# Fitting a minibinder to a STAS/SEC14 domain protein

Target, a STAS/SEC14 domain-containing protein from Catalimonadaceae: MENTRIDWVQIDDADCLKFTFKDIFTHKEAMIASQEWKSSFQERVNNRFVVIFDAKAMKNYEPLARSVWQKTMTELKGQIESIWLVTDSKIIAAGAKIMSVFTSFNIKTVSAEENIILKKNSMAA

Starting binder, 72 residues: MLRRRIRRKFKKLQRSEGNPEEAAKIMKEIIELYKEVDGDLTEEEVEELFKMLEEAAPVLLFFIYTLFGADQ

The predicted pose of the binder on its target:
Amino acid sequence: MENTRIDWVQIDDADCLKFTFKDIFTHKEAMIASQEWKSSFQERVNNRFVVIFDAKAMKNYEPLARSVWQKTMTELKGQIESIWLVTDSKIIAAGAKIMSVFTSFNIKTVSAEENIILKKNSMAA
Amino acid sequence: MLRRRIRRKFKKLQRSEGNPEEAAKIMKEIIELYKEVDGDLTEEEVEELFKMLEEAAPVLLFFIYTLFGADQ
């Protein structure tokens, strides 16, 4: 029923779309979440949004789920302002540094959602 | 700076999904090239990434595969 949850949350007066992954991210979960993600962004096509991937409870994934998620991100990347990975893993945080350098996505990591800060640094380099 | 070599390694990594030994080998090559080119990782972060190679961290690979793949 609710392995992956999708919520709009407000942080520092910004609307953020949060995905909470749990246990195994399956193909079925990815199809459902992808459809909801696309619908939500389509309602406001001229807006860019912060995306939050809360992976603290995530343990694994199915390859077809990864394929769906990758395609969805390709389609929606023009509306993605930044991506925040919420994780306790130092390994994931270190990997995110490499991904931030070699992708055009603005990727940051925090250990808890309450540590996300969007207003302090409004200057884009 | 050889960003093109690192990007080619990420494409090769994409083909290793489902093969954790191959993924770890390719990730090691990426980390070694990244150290030579940019050097923005601390020694602790390098050690943590090498630990990922031993422990097969599927969640890290999920985000690498999706983010790098979507940017291409």

The target site combines nonpolar residues, including Phe53, Met58, Trp69 and Leu85, with a helix bearing Ile91, Ile98, Met99 and Phe102. Arg66, Lys77 and Ser104 offer polar partners. All structures and effects described here come from computation, with no experimental measurement.

Changes are always in the binder, and target residues are marked as such. The starting binder serves as the current lead until a mutant beats it.

## Around target Met73, Met99 and Phe102

Problem: Would Phe10→Arg, Glu17→Tyr, Glu45→Gln and Ala70→Thr tighten or loosen the grip on the target?

Solution: Loosen it greatly, the prediction says. Arg10 trades packing against target Ile98 and Phe102 for a hydrogen bond to the latter's backbone. Tyr17 and Gln45 forfeit salt bridges to target Arg66 and Lys97, and Thr70 leaves target Phe105. Any of these could contribute.

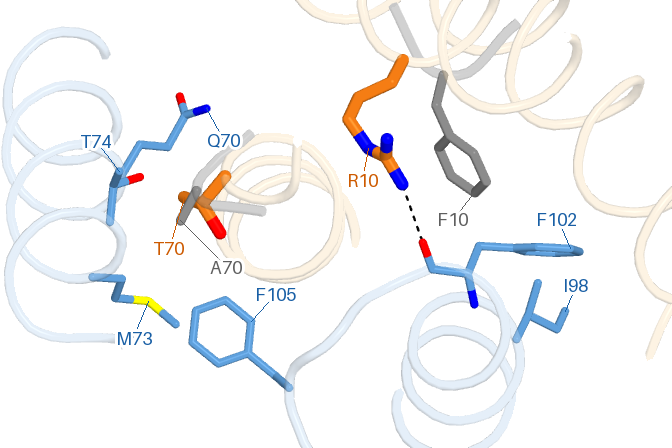
Ala70→Thr and Phe10→Arg, with old side chains gray, new ones orange, and target residues including Met73, Ile98 and Phe102 blue. The close-ups each come from a single predicted structure, whose polar contacts are dashed; some don't hold up in repeat predictions, and the text doesn't count them.

Problem: What is the net effect on binding of Ile64→Val?

Solution: A large predicted gain, making this the current lead. Valine, one carbon smaller, still meets target Met99. Binder Phe10 now reaches that methionine too, and binder Asp38 replaces Glu45 as the partner of target Lys97. The trim may let the helices settle more comfortably.

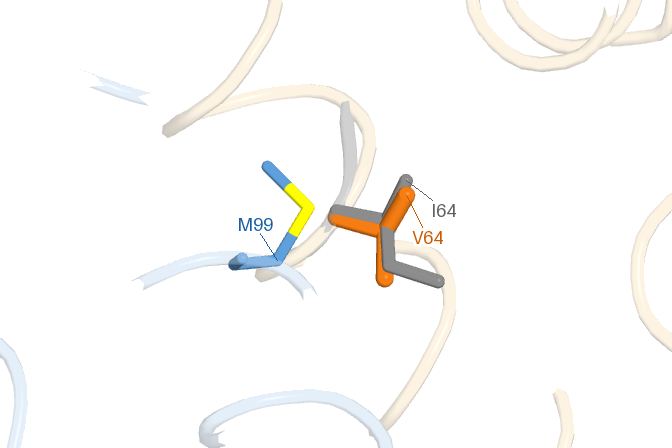
Ile64→Val beside target Met99.

Problem: With Gly18→Glu, Tyr65→Leu, Leu67→Phe and Phe68→Trp, does the binder hold on any differently?

Solution: Yes, it is expected to hold better, and all four changes carry forward. Phe67 adds target Phe53, Ile83 and Met99 while leaving Phe105, plausibly filling this nonpolar pocket more fully. Glu18 gains target Pro63, while Leu65 and Trp68 stay against target Arg66 and Met99, respectively. The credit cannot be apportioned.

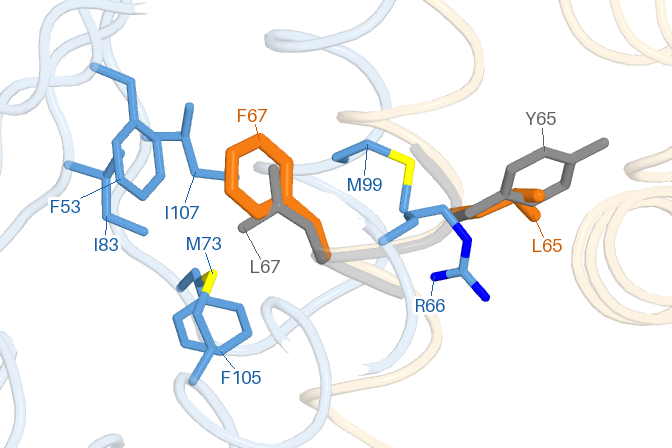
Leu67→Phe and Tyr65→Leu with target Phe53, Arg66, Met73 and Ile83.

## Around target Met58, Tyr61 and Arg66

Problem: Is the effect of Glu17→Arg, Glu18→Met, Phe63→Arg and Gly69→Pro on affinity positive, negative or null?

Solution: Strongly negative, as computed. No reliable bound arrangement emerges, so the new contacts are unknown. Arg63 would bring charge among target Phe53, Met58 and Leu85, Arg17 could repel target Arg66, and Pro69 could disrupt the binder's third helix.

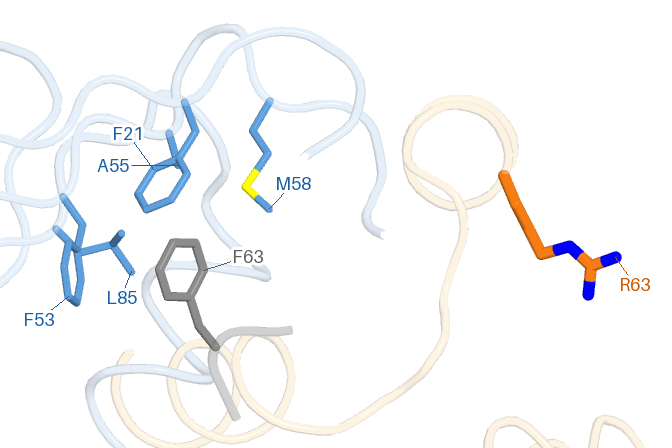
Phe63→Arg laid onto the current lead's pose, with target Phe53, Met58 and Leu85.

Problem: Would Glu17→Leu, Tyr34→Trp, Met52→Tyr and Val59→Phe strengthen or weaken the grip?

Solution: Weaken it sharply, in the model. The three new aromatic side chains keep their predecessors' partners. Leu17, however, cannot form glutamate's hydrogen bond to target Tyr61 or its salt bridge to target Arg66. That loss is a likely contributor, though added bulk may also hurt.

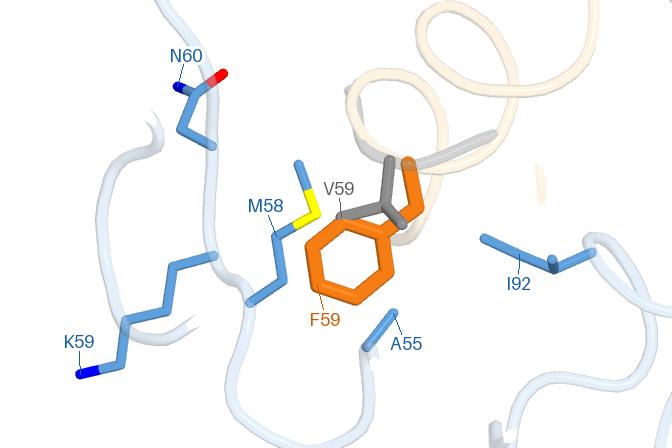
Val59→Phe with target Met58, Lys59 and Ile92.

Problem: What does Leu61→Ala do to binding overall?

Solution: It brings a large predicted loss. Leu61 only grazes target Tyr61 and Arg66, so its direct contacts explain little. Binder Arg7, Phe10 and Tyr34 all lose target Phe102, suggesting that the leucine helps position the binder's helices.

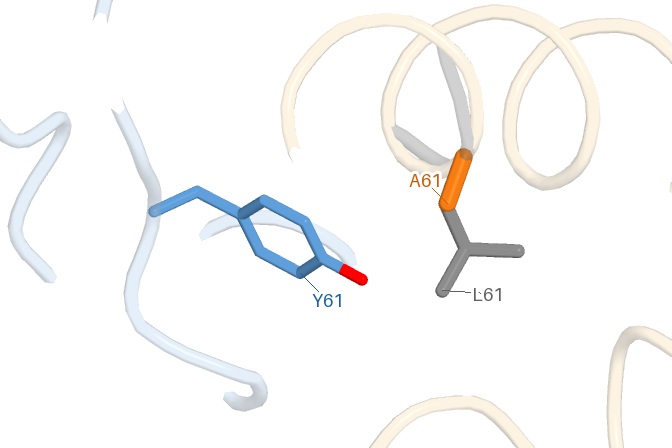
Leu61→Ala beside target Tyr61.

Problem: If we swap in Glu17→Asp, Leu49→Lys, Pro58→Leu and Leu65→His, does the hold change?

Solution: Yes, the modelled hold is far weaker. Asp17 keeps the charge but has no lasting contact, perhaps being too short to reach target Tyr61 and Arg66. Lys49 loses target Lys90 and Ala94, Leu58 merely brushes target Asn60, and His65 lacks the backbone hydrogen bond to target Arg66.

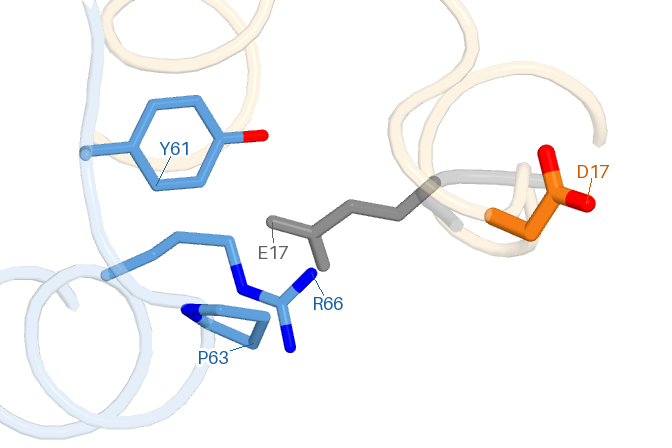
Glu17→Asp with target Tyr61, Pro63 and Arg66.

Problem: Do Glu17→Gln, Phe62→His, Phe63→Met and Gly69→Ala have a positive, negative or null effect on affinity?

Solution: Negative, by a wide predicted margin. Gln17 hydrogen-bonds to target Arg66 but cannot form a salt bridge. His62 keeps the same, mostly nonpolar neighbours, which may suit its polar ring less well. Met63 meets only target Leu85 and Ile92, while Ala69 settles against target Gln70.

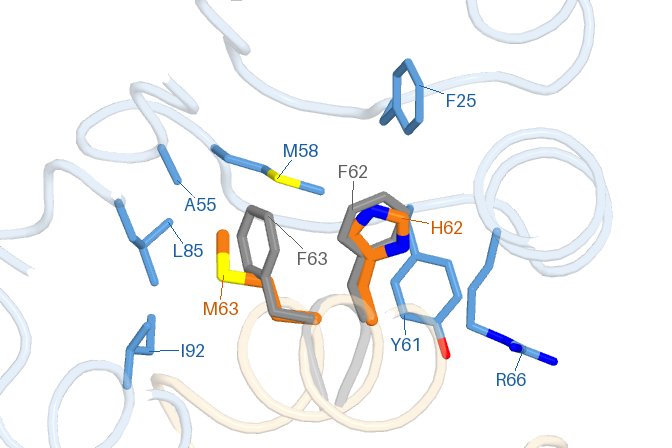
Phe62→His and Phe63→Met with target Phe25, Met58, Tyr61 and Leu85.

## Target Leu85 and the Ile91 helix

Problem: Would Met52→Gln tighten or loosen the grip?

Solution: Likely neither: predicted binding is about the same, and the current lead stays. Gln52 hydrogen-bonds to the backbone of target Lys90 and Ile91 but packs only against the latter, and binder Leu49 loses target Ala94. The new bonds may simply offset lost packing and the cost of shedding water.

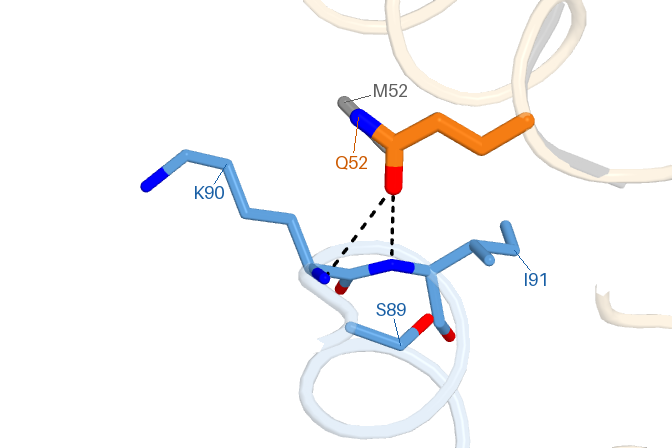
Met52→Gln with target Ser89, Lys90 and Ile91.

Problem: What is the net effect of giving the current lead Ile6→Val, Ile30→Val, Phe63→Val and Leu65→Gln?

Solution: A large loss in computed binding. Val6, Val30 and Gln65 keep their partners. Val63 retains target Leu85 and adds Ala96, but gives up Phe21, Phe53, Ala55 and Met58. Binder Glu17 also loses target Tyr61. Shrinking several nonpolar side chains together may leave the interface underfilled.

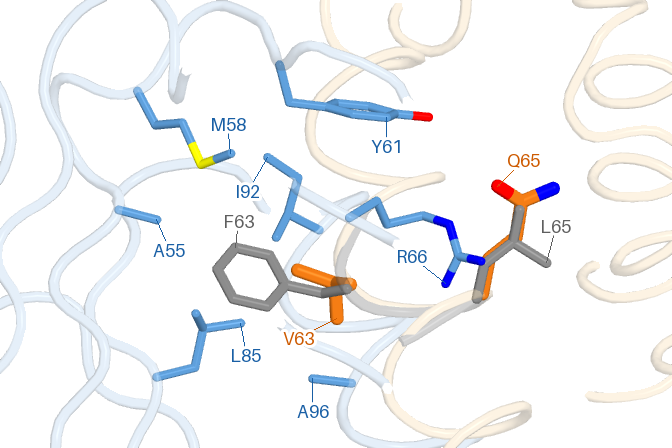
Phe63→Val and Leu65→Gln with target Met58, Arg66, Leu85 and Ala96.

Problem: Does a mutant with Val37→Leu, Leu41→Phe, Met52→Gln and Phe63→Ile hold the target any differently?

Solution: Yes, it is predicted to hold better and becomes the current lead. Leu37 and Phe41 make new contacts with target Phe102 and Ala94, respectively, and Gln52 again bonds to the target backbone. Ile63 keeps only target Leu85, so a ring there is dispensable in this combination. Since Gln52 alone is neutral, the added packing is a plausible but unproven cause.

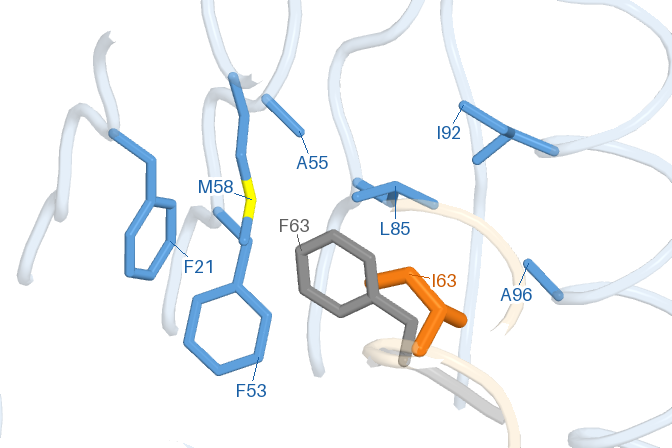
Phe63→Ile with target Phe53, Met58, Leu85 and Ile92.

Problem: Is the effect of Tyr34→Lys on affinity positive, negative or null?

Solution: Roughly null, as modelled, and Tyr34 stays. Lysine lies against the same target residues, Ile98, Val101 and Phe102, its hydrocarbon stem probably standing in for the ring.

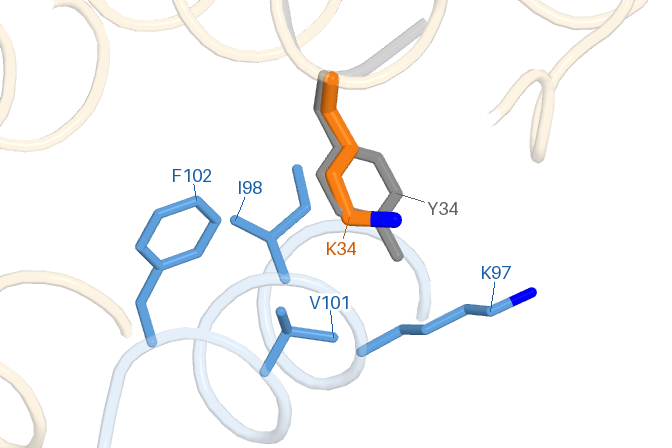
Tyr34→Lys with target Ile98, Val101 and Phe102.

## Around target Ser104 and Tyr61

Problem: Would Phe10→Ile, Ile31→Tyr, Phe41→Leu and Asp71→Gly firm up or slacken the grip?

Solution: Slacken it, according to the prediction. Gly71 still hydrogen-bonds to target Ser104 through its backbone, but loses the salt bridge to target Lys77 and the nearby packing. Ile10 leaves target Phe102, and Leu41 leaves target Ala94. Tyr31's new hydrogen bonds to the backbone of target Ile91 and Gly95 apparently do not compensate.

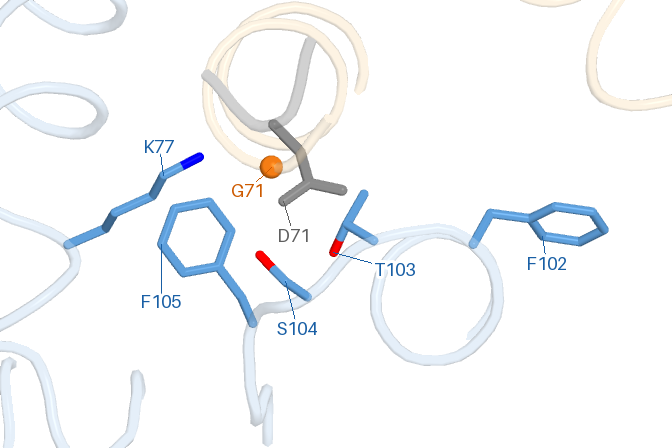
Asp71→Gly with target Lys77, Ser104 and Phe105.

Problem: On balance, how do Glu17→Arg, Leu49→Tyr, Leu53→Phe and Leu65→Gln affect binding?

Solution: A net loss is predicted. Arg17 puts a positive charge beside target Arg66, probably turning attraction into repulsion, although Gln65 hydrogen-bonds to that residue. Tyr49 and Phe53 still meet target Ile91, but binder Gln52 between them loses its bonds to the target backbone.

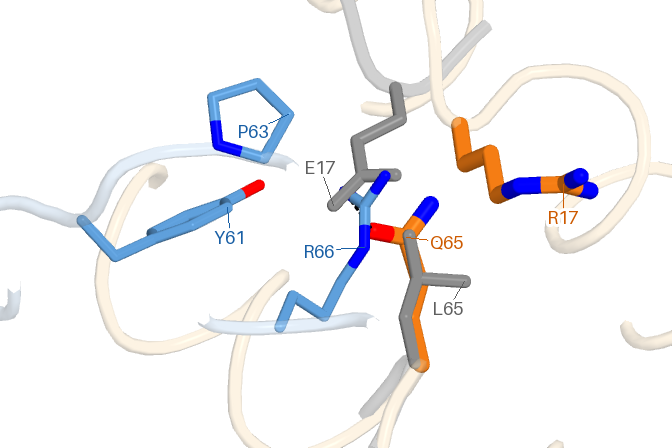
Glu17→Arg and Leu65→Gln with target Tyr61, Pro63 and Arg66.

Problem: If we introduce Phe10→Thr, Leu61→Phe, Phe62→Tyr and Ala70→Phe, is the hold any different?

Solution: Yes, it is expected to be much poorer. Tyr62 keeps target Tyr61 but loses Phe25, Met58, Arg66 and Trp69, perhaps because its hydroxyl fits the pocket badly. Phe61 shifts to target Ile91 and Gly95, Thr10 loses target Phe102, and Phe70 retains only target Gln70, so several causes are possible.

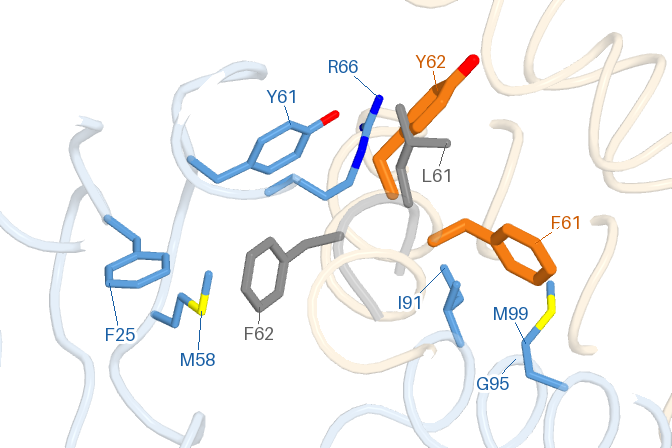
Phe62→Tyr and Leu61→Phe with target Phe25, Met58, Tyr61 and Ile91.

Problem: Are Glu18→Lys, Tyr34→Met, Leu49→Val and Asp71→Ser together positive, negative or null for affinity?

Solution: Strongly negative for predicted affinity. Ser71 loses both the salt bridge to target Lys77 and the hydrogen bonds to target Ser104. Met34 drops target Val101 and Val49 drops target Lys90, while Lys18 keeps target Pro63. Lost polar bonds and thinner packing may both contribute.

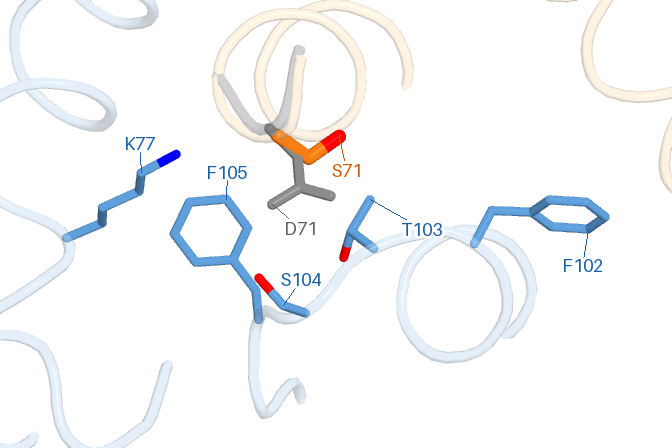
Asp71→Ser with target Lys77, Thr103 and Ser104.

## The whole interface

The best design carries Gly18→Glu, Val37→Leu, Leu41→Phe, Met52→Gln, Phe63→Ile, Ile64→Val, Tyr65→Leu, Leu67→Phe and Phe68→Trp. Its interface is confidently modelled, and its predicted binding is far better than the starting binder's.

Final sequence: MLRRRIRRKFKKLQRSEENPEEAAKIMKEIIELYKELDGDFTEEEVEELFKQLEEAAPVLLFIVLTFWGADQ

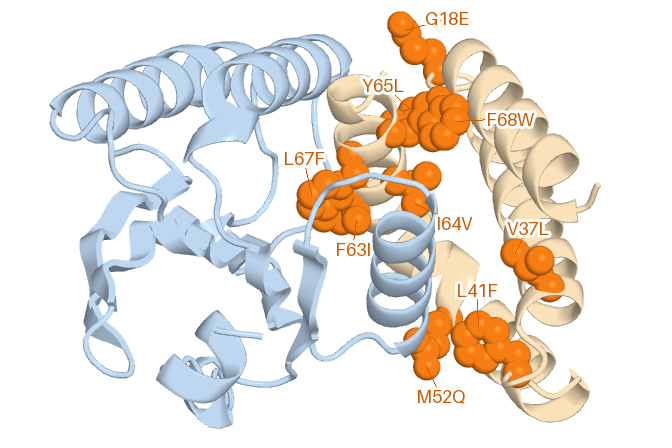
The final complex, with the target pale blue, the binder pale orange, and side chains that differ from the start as orange spheres.

The predictions favor a closely fitted nonpolar face on the binder's third helix: Phe62 against target Phe25, Met58 and Trp69, isoleucine or phenylalanine at 63 against target Leu85, and Phe67 against target Phe53 and Ile83. The firmest evidence, from single changes, favors valine over isoleucine at binder position 64 and leucine over alanine at 61. Nonpolar binder residues Phe10, Leu37, Phe41 and Leu49 cover the target helix from Ile91 to Phe102, while binder positions 34 and 52 tolerate lysine and glutamine, respectively.

Around this core, the predictions favor two acidic anchors: binder Glu17 for target Tyr61 and Arg66, and binder Asp71 for target Lys77 and Ser104. They argue against replacing either anchor, making the ring at binder position 62 more polar, or placing charge at 63, although each warning rests on mutants with several simultaneous changes.